# Designing a minibinder against a site-specific integrase

The starting design is a 65-residue minibinder with three helices, set against a largely helical surface of an Actinomycetes site-specific integrase, possibly a single domain of it.

Target sequence: MHVQAVKTGGIVSSVVLVGPDGEPVPPVTRFLRYVLDSGRSPNTALAYGYDLRLVFEFFAERGIDWREFRPSLALELLGWLRRRPVRGPAQRLGLSSVGSGGWLLAPASVARVLAAVWSFYDWAIVAELVTGENPMRRPRDVALAMVAERHRPFMGNASR

Starting binder: SEEELKRKLLAIYLIAFFYRRKERGRPVPPEVDAVYNKAFADFDKTGEVPEEDRDYLVKWVEKNR

The predicted pose of the binder on its target:
């Protein structure tokens, strides 16, 4: 997959994620249109394009339907991103290697990809392409329960 | 284990939350940012976030969403 900026009169007018068949990847390309139409810069849309390319390559490699993304897959994606060799961007428009060592993504780039997933599924829910809660938000409820359990001193000891 | 899975998913949630907040120009106090950066570095190196740092960050996130 590769990211392509479409220019009109020398100005970036759209950003497209192109699949291995040479066709646009529809949900990502629609999201990138939304980003531009929201008044965000072309560079912001390009950055989302590069990040979501990695996510959709992960989906393709694992045979995952992007509409069925769930929180456990975010953990698998993280592991895949951390072990993934960084390839030179010779054929990938505007993608640069992260880290001068040349073969792994820097931690900050992994964080950026996870943040892009969050923003993409926020949009996909509003666009009615997926139902339910954003899979990136769902771990919060588990966390709140874990914290609340540890800060409940009252239940077992009322003797004063 | 289920508890280990939950801890790792929570770390991913916090990483994505703080990155998005900074990207959108929303404030993160320096003391909170320092705890986040330590937690992220620890998770990157060990696969774990110290429980104390995790609980601090979660409480802050809930008050400042």
């Amino acid at each position: 997959m590769h990211v392509q900026a479409v220019k009109t009169g020398g100005i970036v007018s759209s950003v497209v994620l192109v699949g291995p068949d040479g066709e646009p990847v529809p949900p990502v390309t629609r999201f990138l249109r939304y980003v531009l139409d929201s008044g965000r810069s072309p560079n912001t849309a390009l950055a989302y394009g590069y990040d979501l390319r990695l996510v959709f390559e992960f989906f393709a490699e694992r045979g995952i339907d992007w509409r069925e993304f769930r929180p456990s897959l975010a953990l698998e994606l993280l592991g895949w991103l951390r072990r993934r060799p960084v390839r030179g961007p010779a054929q990938r428009l505007g993608l640069s290697s992260v880290g001068s060592g040349g073969w792994l993504l820097a931690p900050a780039s992994v964080a950026r990809v996870l943040a892009a997933v969050w923003s993409f599924y926020d949009w996909a829910i509003v666009a009615e392409l997926v139902t339910g809660e954003n899979p990136m938000r769902r771990p919060r409820d588990v966390a709140l329960a874990m914290v609340a359990e540890r800060h409940r001193p009252f239940m077992g000891n009322a003797s004063r | 284990s289920e508890e280990e899975l939950k801890r790792k998913l929570l770390a991913i949630y916090l990483i994505a939350f703080f990155y998005r907040r900074k990207e959108r120009g929303r404030p993160v106090p320096p003391e909170v940012d320092a705890v986040y950066n330590k937690a992220f570095a620890d998770f990157d190196k060990t696969g774990e976030v110290p429980e104390e740092d995790r609980d601090y960050l979660v409480k802050w996130v809930e008050k400042n969403r």

Binder helix 1 lies along target Leu75, Leu114, Ala115 and Trp118. Helix 2 meets target Leu78, Arg82 and Pro107, and helix 3 reaches target Arg140 to His151. All structures and outcomes here come from computation, not from experiment. Each mutant is built on the running best, initially the starting design, and changes are always to the binder.

## 1. Leu9→Val + Arg54→Asn

Leu9, in helix 1, touches target Pro71 and Pro139; Arg54, in helix 3, sits near the like charge of target Arg150. Is this mutant predicted to bind better or worse than the running best?

Result: Worse. Val9 keeps Pro139 and trades Pro71 for Leu75, Asn54 has no lasting contact, and helix 3 loses some packing. Shortening these side chains may cost more than any relief of repulsion gains.

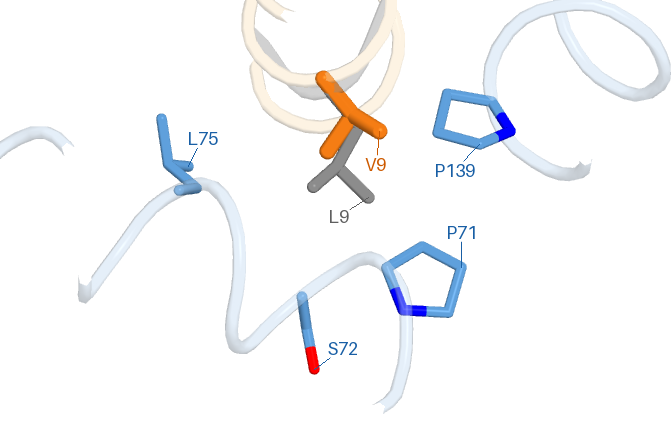
Leu9→Val by target Pro71, Leu75 and Pro139, with the old side chain gray, the new one orange and target residues blue. In every panel, a dashed line is a polar contact in that particular model; some don't hold up in repeat predictions, and the text doesn't count them.

## 2. Ala16→Val + Arg65→Gln

Ala16, in helix 1, touches target Leu114 and Trp118; the terminal Arg65 rests against target Arg140. Is the predicted effect on affinity positive, negative or null?

Result: Positive, most likely, and this mutant becomes the running best. Val16 adds target Ala115, while Gln65 leaves the target and binder Ile12 and Ile15 lose some contact. Fuller hydrophobic packing, removal of a like-charge pair, or both could be responsible.

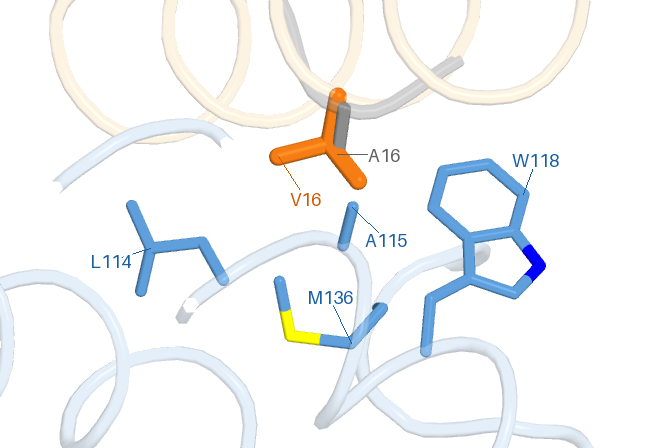
Ala16→Val by target Leu114, Ala115 and Trp118.

## 3. Ile15→Tyr + Val16→Ile

In helix 1, Ile15 grazes target Ala111, and Val16 nestles against Leu114, Ala115 and Trp118. Would the pair be a predicted step backward?

Result: Yes, a large one. Tyr15 hydrogen-bonds to the backbone of target Pro107 and Ile16 reaches Met136, but the binder moves and its Arg20 loses the salt bridge to target Asp122. Extra bulk at either position may push the helix out of place.

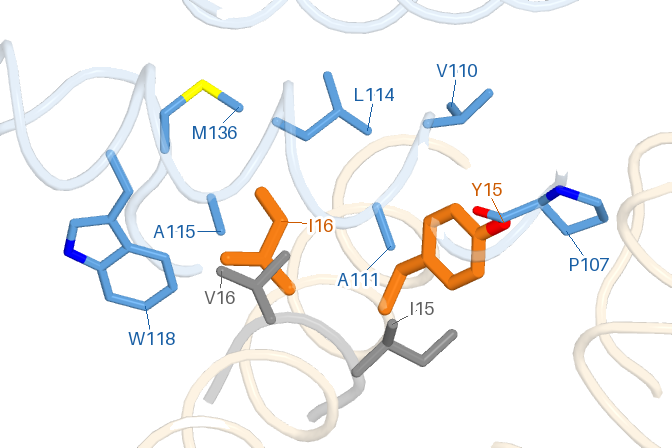
Ile15→Tyr + Val16→Ile by target Pro107, Ala111 and Trp118.

## 4. Lys45→Tyr

Lys45, in helix 2, makes no lasting target contact. Which is predicted to bind more strongly, the mutant or the running best?

Result: The running best. Tyr45 also stays clear of the target, and the contacts do not explain the decline.

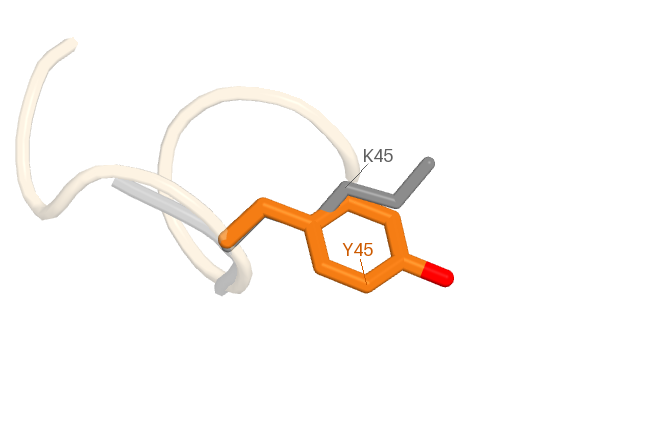
Lys45→Tyr, with no target residue near enough to draw.

## 5. Val16→Leu + Arg20→Tyr

Val16 sits against target Leu114, Ala115 and Trp118. A turn along helix 1, Arg20 touches Ala115 and Trp118, hydrogen-bonds to Ser119 and forms a salt bridge with Asp122. Should we expect better or worse binding?

Result: Far worse, with no reliable placement of the binder. Tyrosine cannot form the salt bridge and leucine may crowd its site, though the two effects cannot be separated.

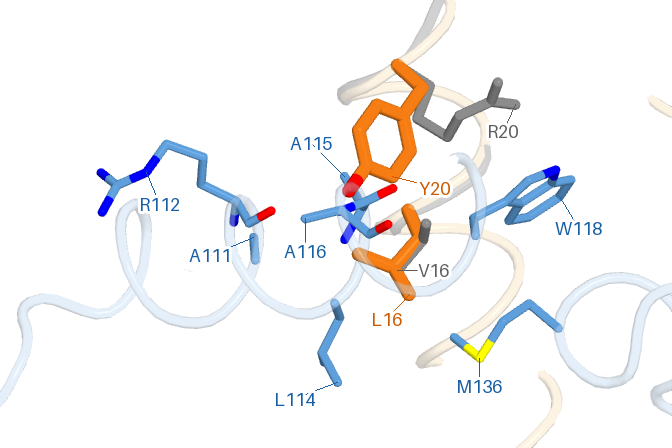
Val16→Leu + Arg20→Tyr by target Leu114, Ala115 and Trp118.

## 6. Arg24→Lys

In the running best, Arg24 of helix 1 has no regular partner on the target. Is the expected effect on affinity positive, negative or null?

Result: Null, most likely. Lys24 keeps the charge and likewise stays off the target, so little seems to be at stake.

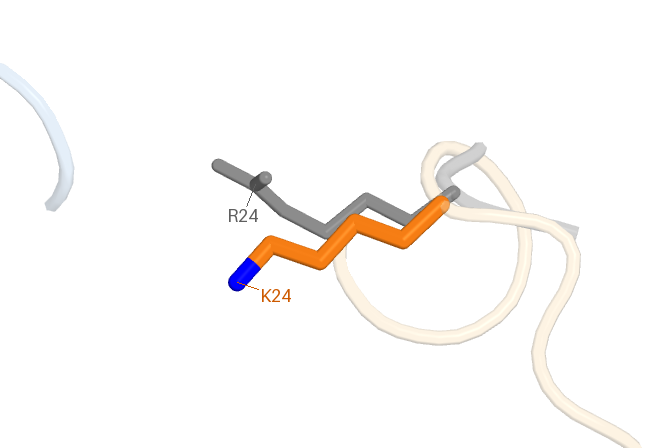
Arg24→Lys, with no target residue near enough to draw.

## 7. Tyr19→Trp + Asp44→Asn

Tyr19, in helix 1, covers target Ala111, Arg112 and Ala115. Asp44, in helix 2, touches target Pro107 and forms a salt bridge with Arg82. Is this a step backward for predicted binding?

Result: No, more like standing still, so the running best stays. Trp19 adds target Ala108, and Asn44 holds Arg82 through a hydrogen bond instead. Both changes may be tolerated, or a gain may cancel a loss.

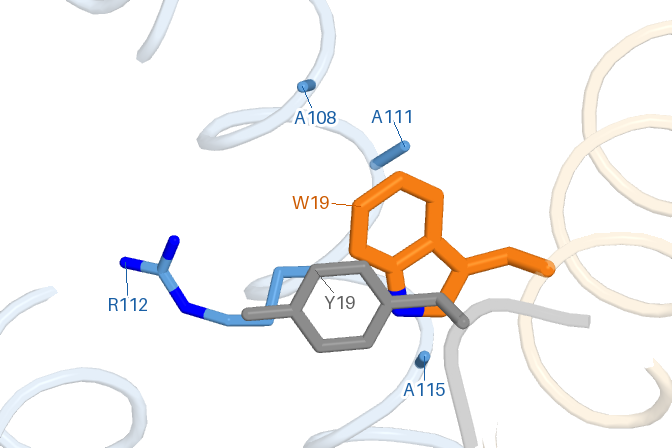
Tyr19→Trp by target Ala108, Ala111, Arg112 and Ala115.

## 8. Glu2→Thr + Leu10→Arg

In helix 1, Glu2 is away from the target and Leu10 just brushes target Pro139. How does the mutant rank against the running best in predicted binding?

Result: The running best is far stronger. Thr2 stays away, Arg10 meets target Met146, and the binder shifts, parting its Tyr13 from target Arg137. A positive charge may be unwelcome near this arginine-rich stretch, although Thr2 cannot be cleared of blame.

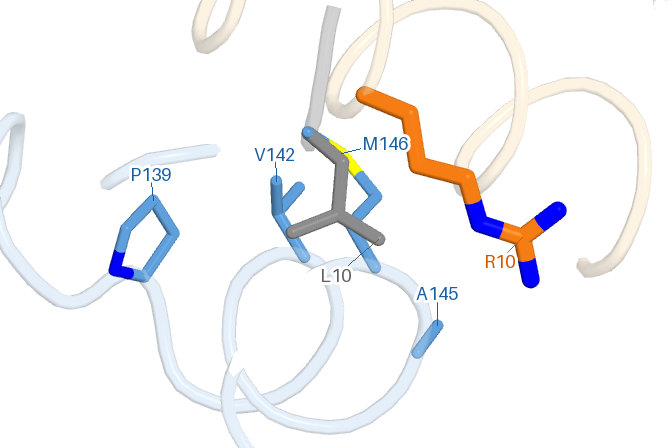
Leu10→Arg by target Pro139, Val142 and Met146.

## 9. Glu2→Met + Tyr13→Gln

Glu2 has no target partner, while Tyr13, further along helix 1, lies against target Trp118, Arg137 and Pro139. Is binding predicted to be better or worse?

Result: Far worse. Met2 finds no partner, and the binder settles differently, with Gln13 touching only target Val142. Loss of the aromatic ring is the likelier cause.

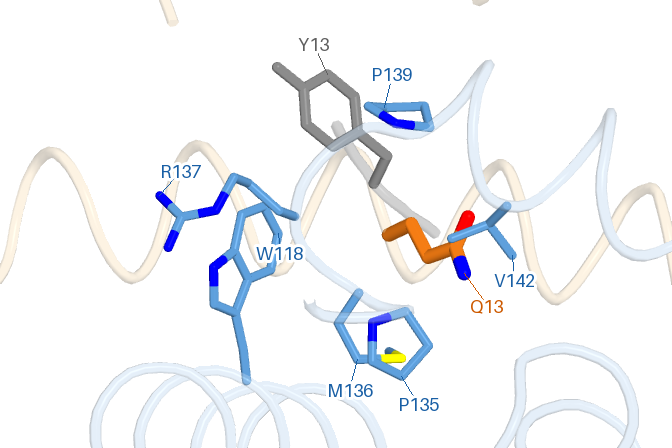
Tyr13→Gln by target Trp118, Arg137, Pro139 and Val142.

## 10. Tyr13→Gln

Here Tyr13, with its contacts to target Trp118, Arg137 and Pro139, is changed alone. Is the predicted effect on affinity positive, negative or null?

Result: Strongly negative, most likely. Gln13 touches target Arg138 and Pro139 but loses Trp118 and Arg137. This change suffices for a large decline, probably because a flexible amide cannot replace a broad ring against tryptophan and arginine.

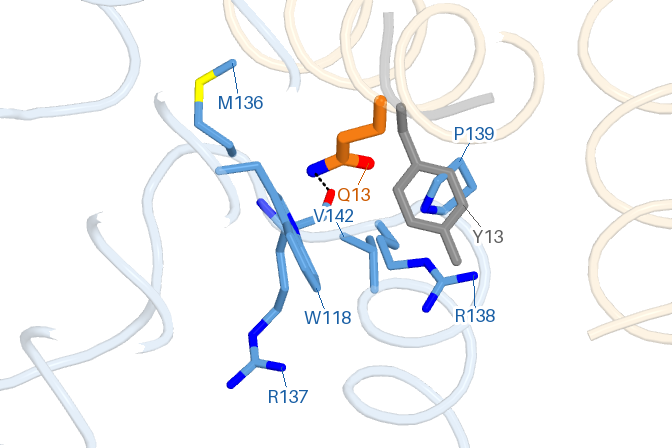
Tyr13→Gln by target Trp118, Arg137, Arg138 and Pro139.

## 11. Phe40→Ile

Phe40, in helix 2, spans target Pro107, Ala108 and Ala111. Would isoleucine be a step backward in the prediction?

Result: Yes, binding worsens. Ile40 retains only Pro107. It is still hydrophobic, but apparently too short to cover the alanines.

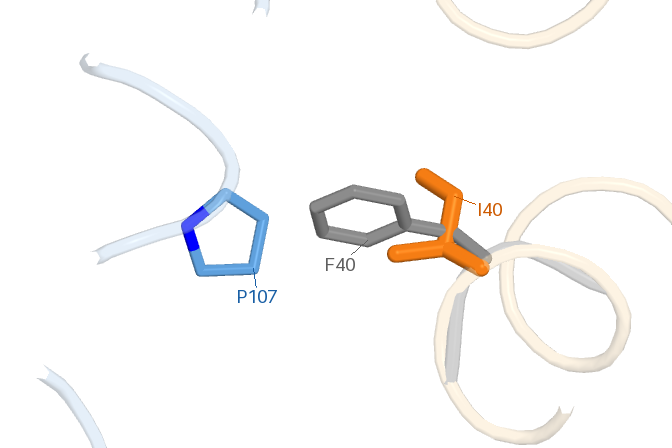
Phe40→Ile by target Pro107.

## 12. Arg20→Glu

Arg20 rests on target Ala115 and Trp118 and bonds with Ser119 and Asp122, though it also lies near the positive Arg137. Which is expected to bind more strongly, mutant or running best?

Result: The running best, by far; the mutant has no dependable binding position. Glutamate would face Asp122 with a like charge. Together with mutant 5, this suggests that arginine's reach and charge outweigh any repulsion from Arg137.

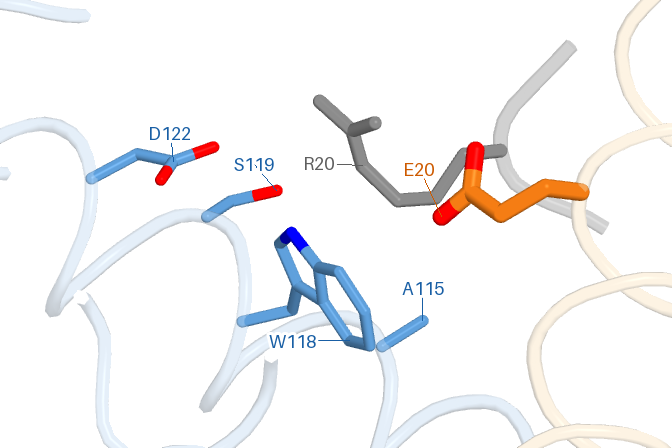
Arg20→Glu by target Trp118, Ser119 and Asp122.

## 13. Lys6→Ser + Leu9→Tyr

Early in helix 1, Lys6 touches target Val142, and Leu9 now touches Pro71 and Ser72. Would the mutant be predicted to bind better or worse?

Result: Far worse. Ser6 only skims target Val142 and Met146, while Tyr9 adds Leu75 and Pro139. The binder moves, breaking the contacts of its Tyr13 with target Arg137 and its Arg20 with Asp122. The ring may act as a wedge, or the long lysine may be missed.

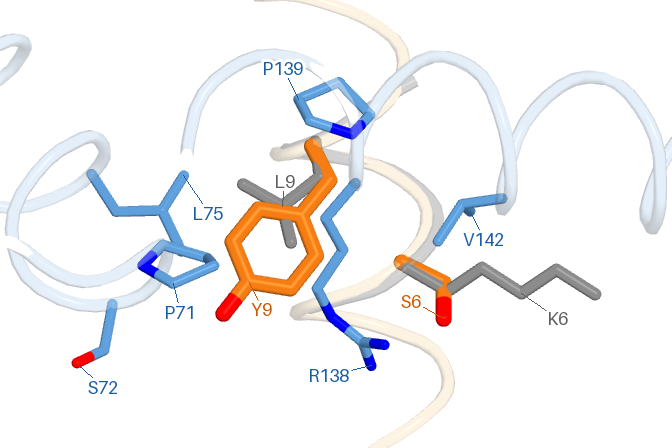
Lys6→Ser + Leu9→Tyr by target Pro71, Leu75, Pro139 and Val142.

## 14. Leu10→Glu

Leu10 makes only glancing contact with target Pro139. Does the predicted effect on affinity rate as positive, negative or null?

Result: Null, most likely. Glu10 forms a salt bridge with target Arg138, but such pairs often gain little when water competes for both charges. Compared with mutant 8, this hints that the site accepts an acid more readily than a base.

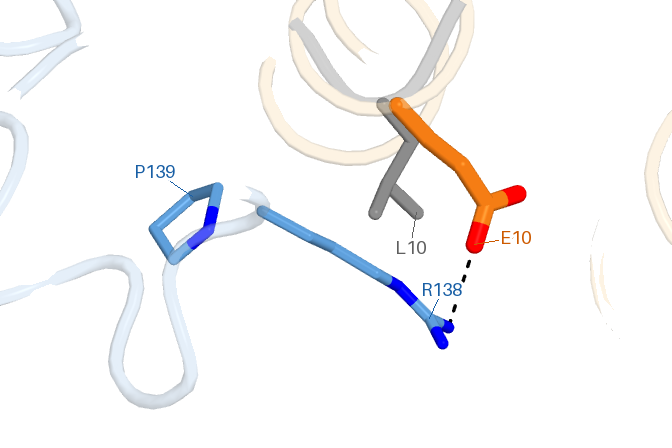
Leu10→Glu by target Arg138 and Pro139.

## 15. Ile12→Pro + Phe40→Trp

Ile12, in helix 1, touches target Leu75 and Leu78; Phe40 covers Pro107, Ala108 and Ala111. Is a step backward expected?

Result: Yes, predicted binding worsens. Pro12 adds target Ala74, and Trp40 keeps Pro107 but swaps the alanines for Leu78, Arg82 and Val110. Binder Arg20 and Asp44 lose some packing. Proline tends to disrupt helices and tryptophan may fit poorly, so either could be at fault.

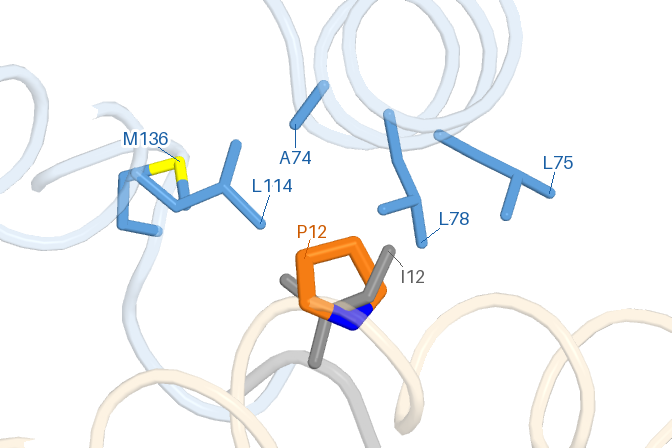
Ile12→Pro by target Ala74, Leu75 and Leu78.

## 16. Val16→Tyr

Val16 occupies the space by target Leu114, Ala115 and Trp118. Does the mutant or the running best rank higher in predicted binding?

Result: The running best, by a wide margin; the mutant cannot be placed with confidence. Tyrosine probably overfills the site. The isoleucine and leucine mutants also fit a tight size limit, although each carried another change.

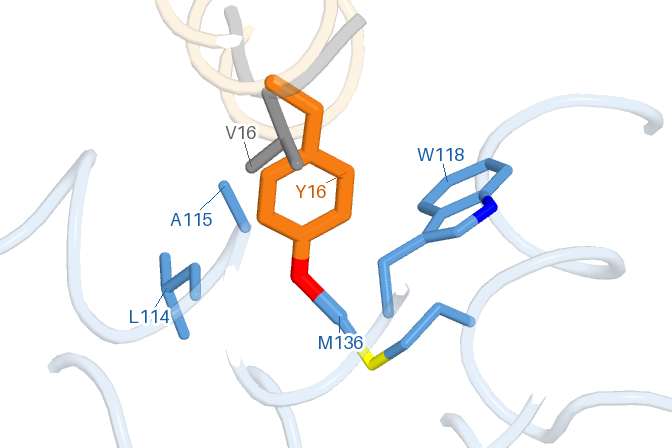
Val16→Tyr by target Leu114, Ala115 and Trp118.

## 17. Asp44→Glu

Asp44 pairs with target Arg82 and leans on Pro107. Is the longer acid predicted to bind better or worse?

Result: Neither; about the same. Glu44 keeps Pro107 but loses the salt bridge. As with asparagine in mutant 7, this suggests the bridge contributes little.

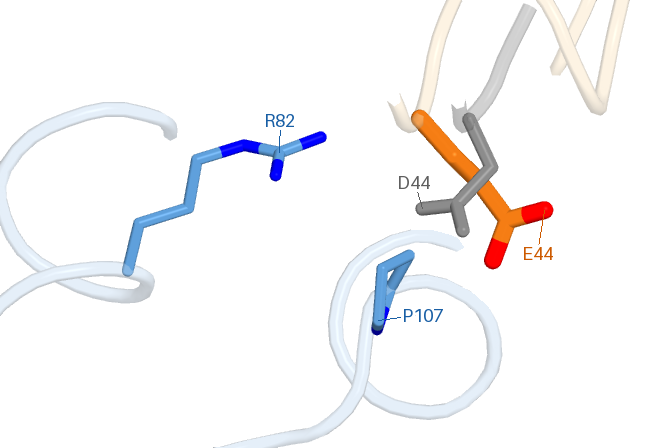
Asp44→Glu by target Arg82 and Pro107.

## 18. Tyr19→Trp + Phe43→Met

Tyr19 covers target Ala111, Arg112 and Ala115, and Phe43, in helix 2, presses against target Leu78. Is the expected effect on affinity positive, negative or null?

Result: Strongly negative, most likely. Trp19 makes the same contacts as in mutant 7, while Met43 only grazes target Leu78 and Arg82. Since that earlier mutant held level, suspicion falls on losing the rigid Phe43 ring, though that change is not tested alone.

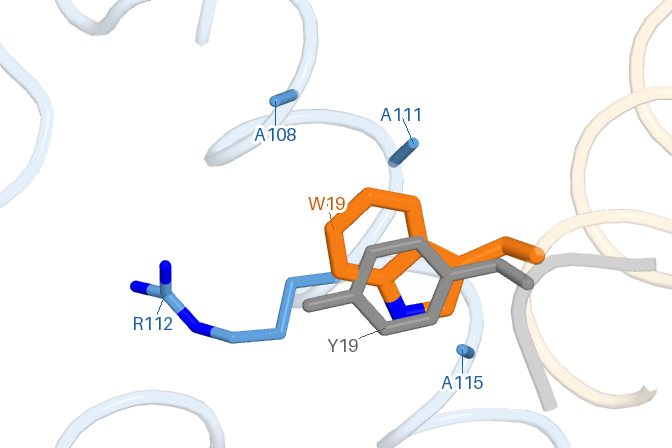
Tyr19→Trp by target Ala108, Ala111, Arg112 and Ala115.

## 19. Ile12→Met

Ile12 lies against target Leu75 and Leu78. Would methionine be a step backward for predicted binding?

Result: No, a step forward, and this mutant becomes the running best. Met12 keeps both leucines and adds target Ala74, while binder Val16 gains target Met136. Proline also reached Ala74, so the benefit probably lies in a flexible hydrophobic chain that fills the space and suits a helix.

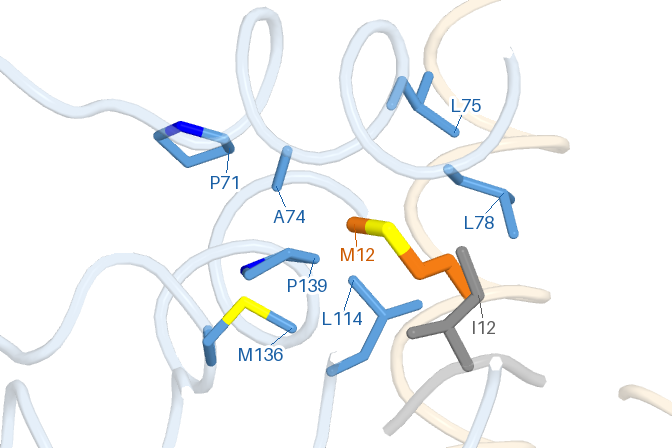
Ile12→Met by target Ala74, Leu75, Leu78 and Met136.

## What this target wants from a binder

The best design overall is mutant 19, which carries Ile12→Met + Ala16→Val + Arg65→Gln and is predicted to bind far better than the start.

Final binder: SEEELKRKLLAMYLIVFFYRRKERGRPVPPEVDAVYNKAFADFDKTGEVPEEDRDYLVKWVEKNQ

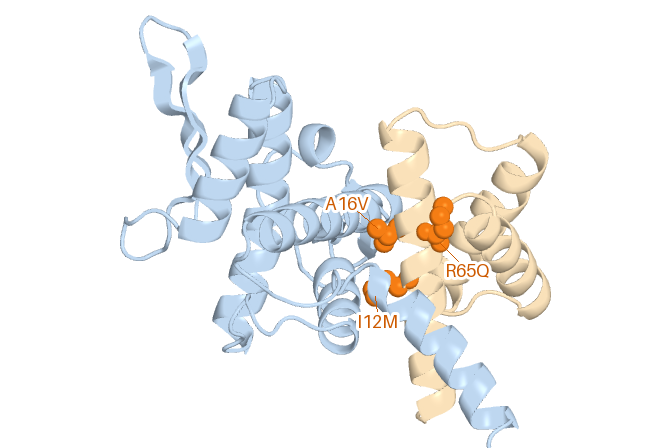
The final complex, with the target pale blue, the binder pale orange and side chains that differ from the start as orange spheres.

The predictions favor an interface carried by helix 1 and supported by helix 2; helix 3 has no lasting target contact in the confidently modelled final complex. On helix 1, they favor methionine at 12 against target Ala74, Leu75 and Leu78, an aromatic ring at 13 against Trp118 and Arg137, a compact hydrophobic residue at 16 against Leu114, Ala115 and Trp118, and arginine at 20 opposite Asp122. On helix 2, they favor phenylalanine at 40 over target Pro107 and Ala108, and probably at 43 against Leu78. Keeping binder Leu9 and an aromatic at 19 looks prudent, while positions 24 and 44 accept conservative changes.

They argue against a bulky residue at 16, glutamine at 13, an acid at 20 and isoleucine at 40. Arginine at 10, proline at 12 and tyrosine at 9 or 15 are suspect, though seen only in paired changes. Added contacts tend to pay off in these predictions only when the binder stays seated and its existing packing and Arg20 salt bridge survive.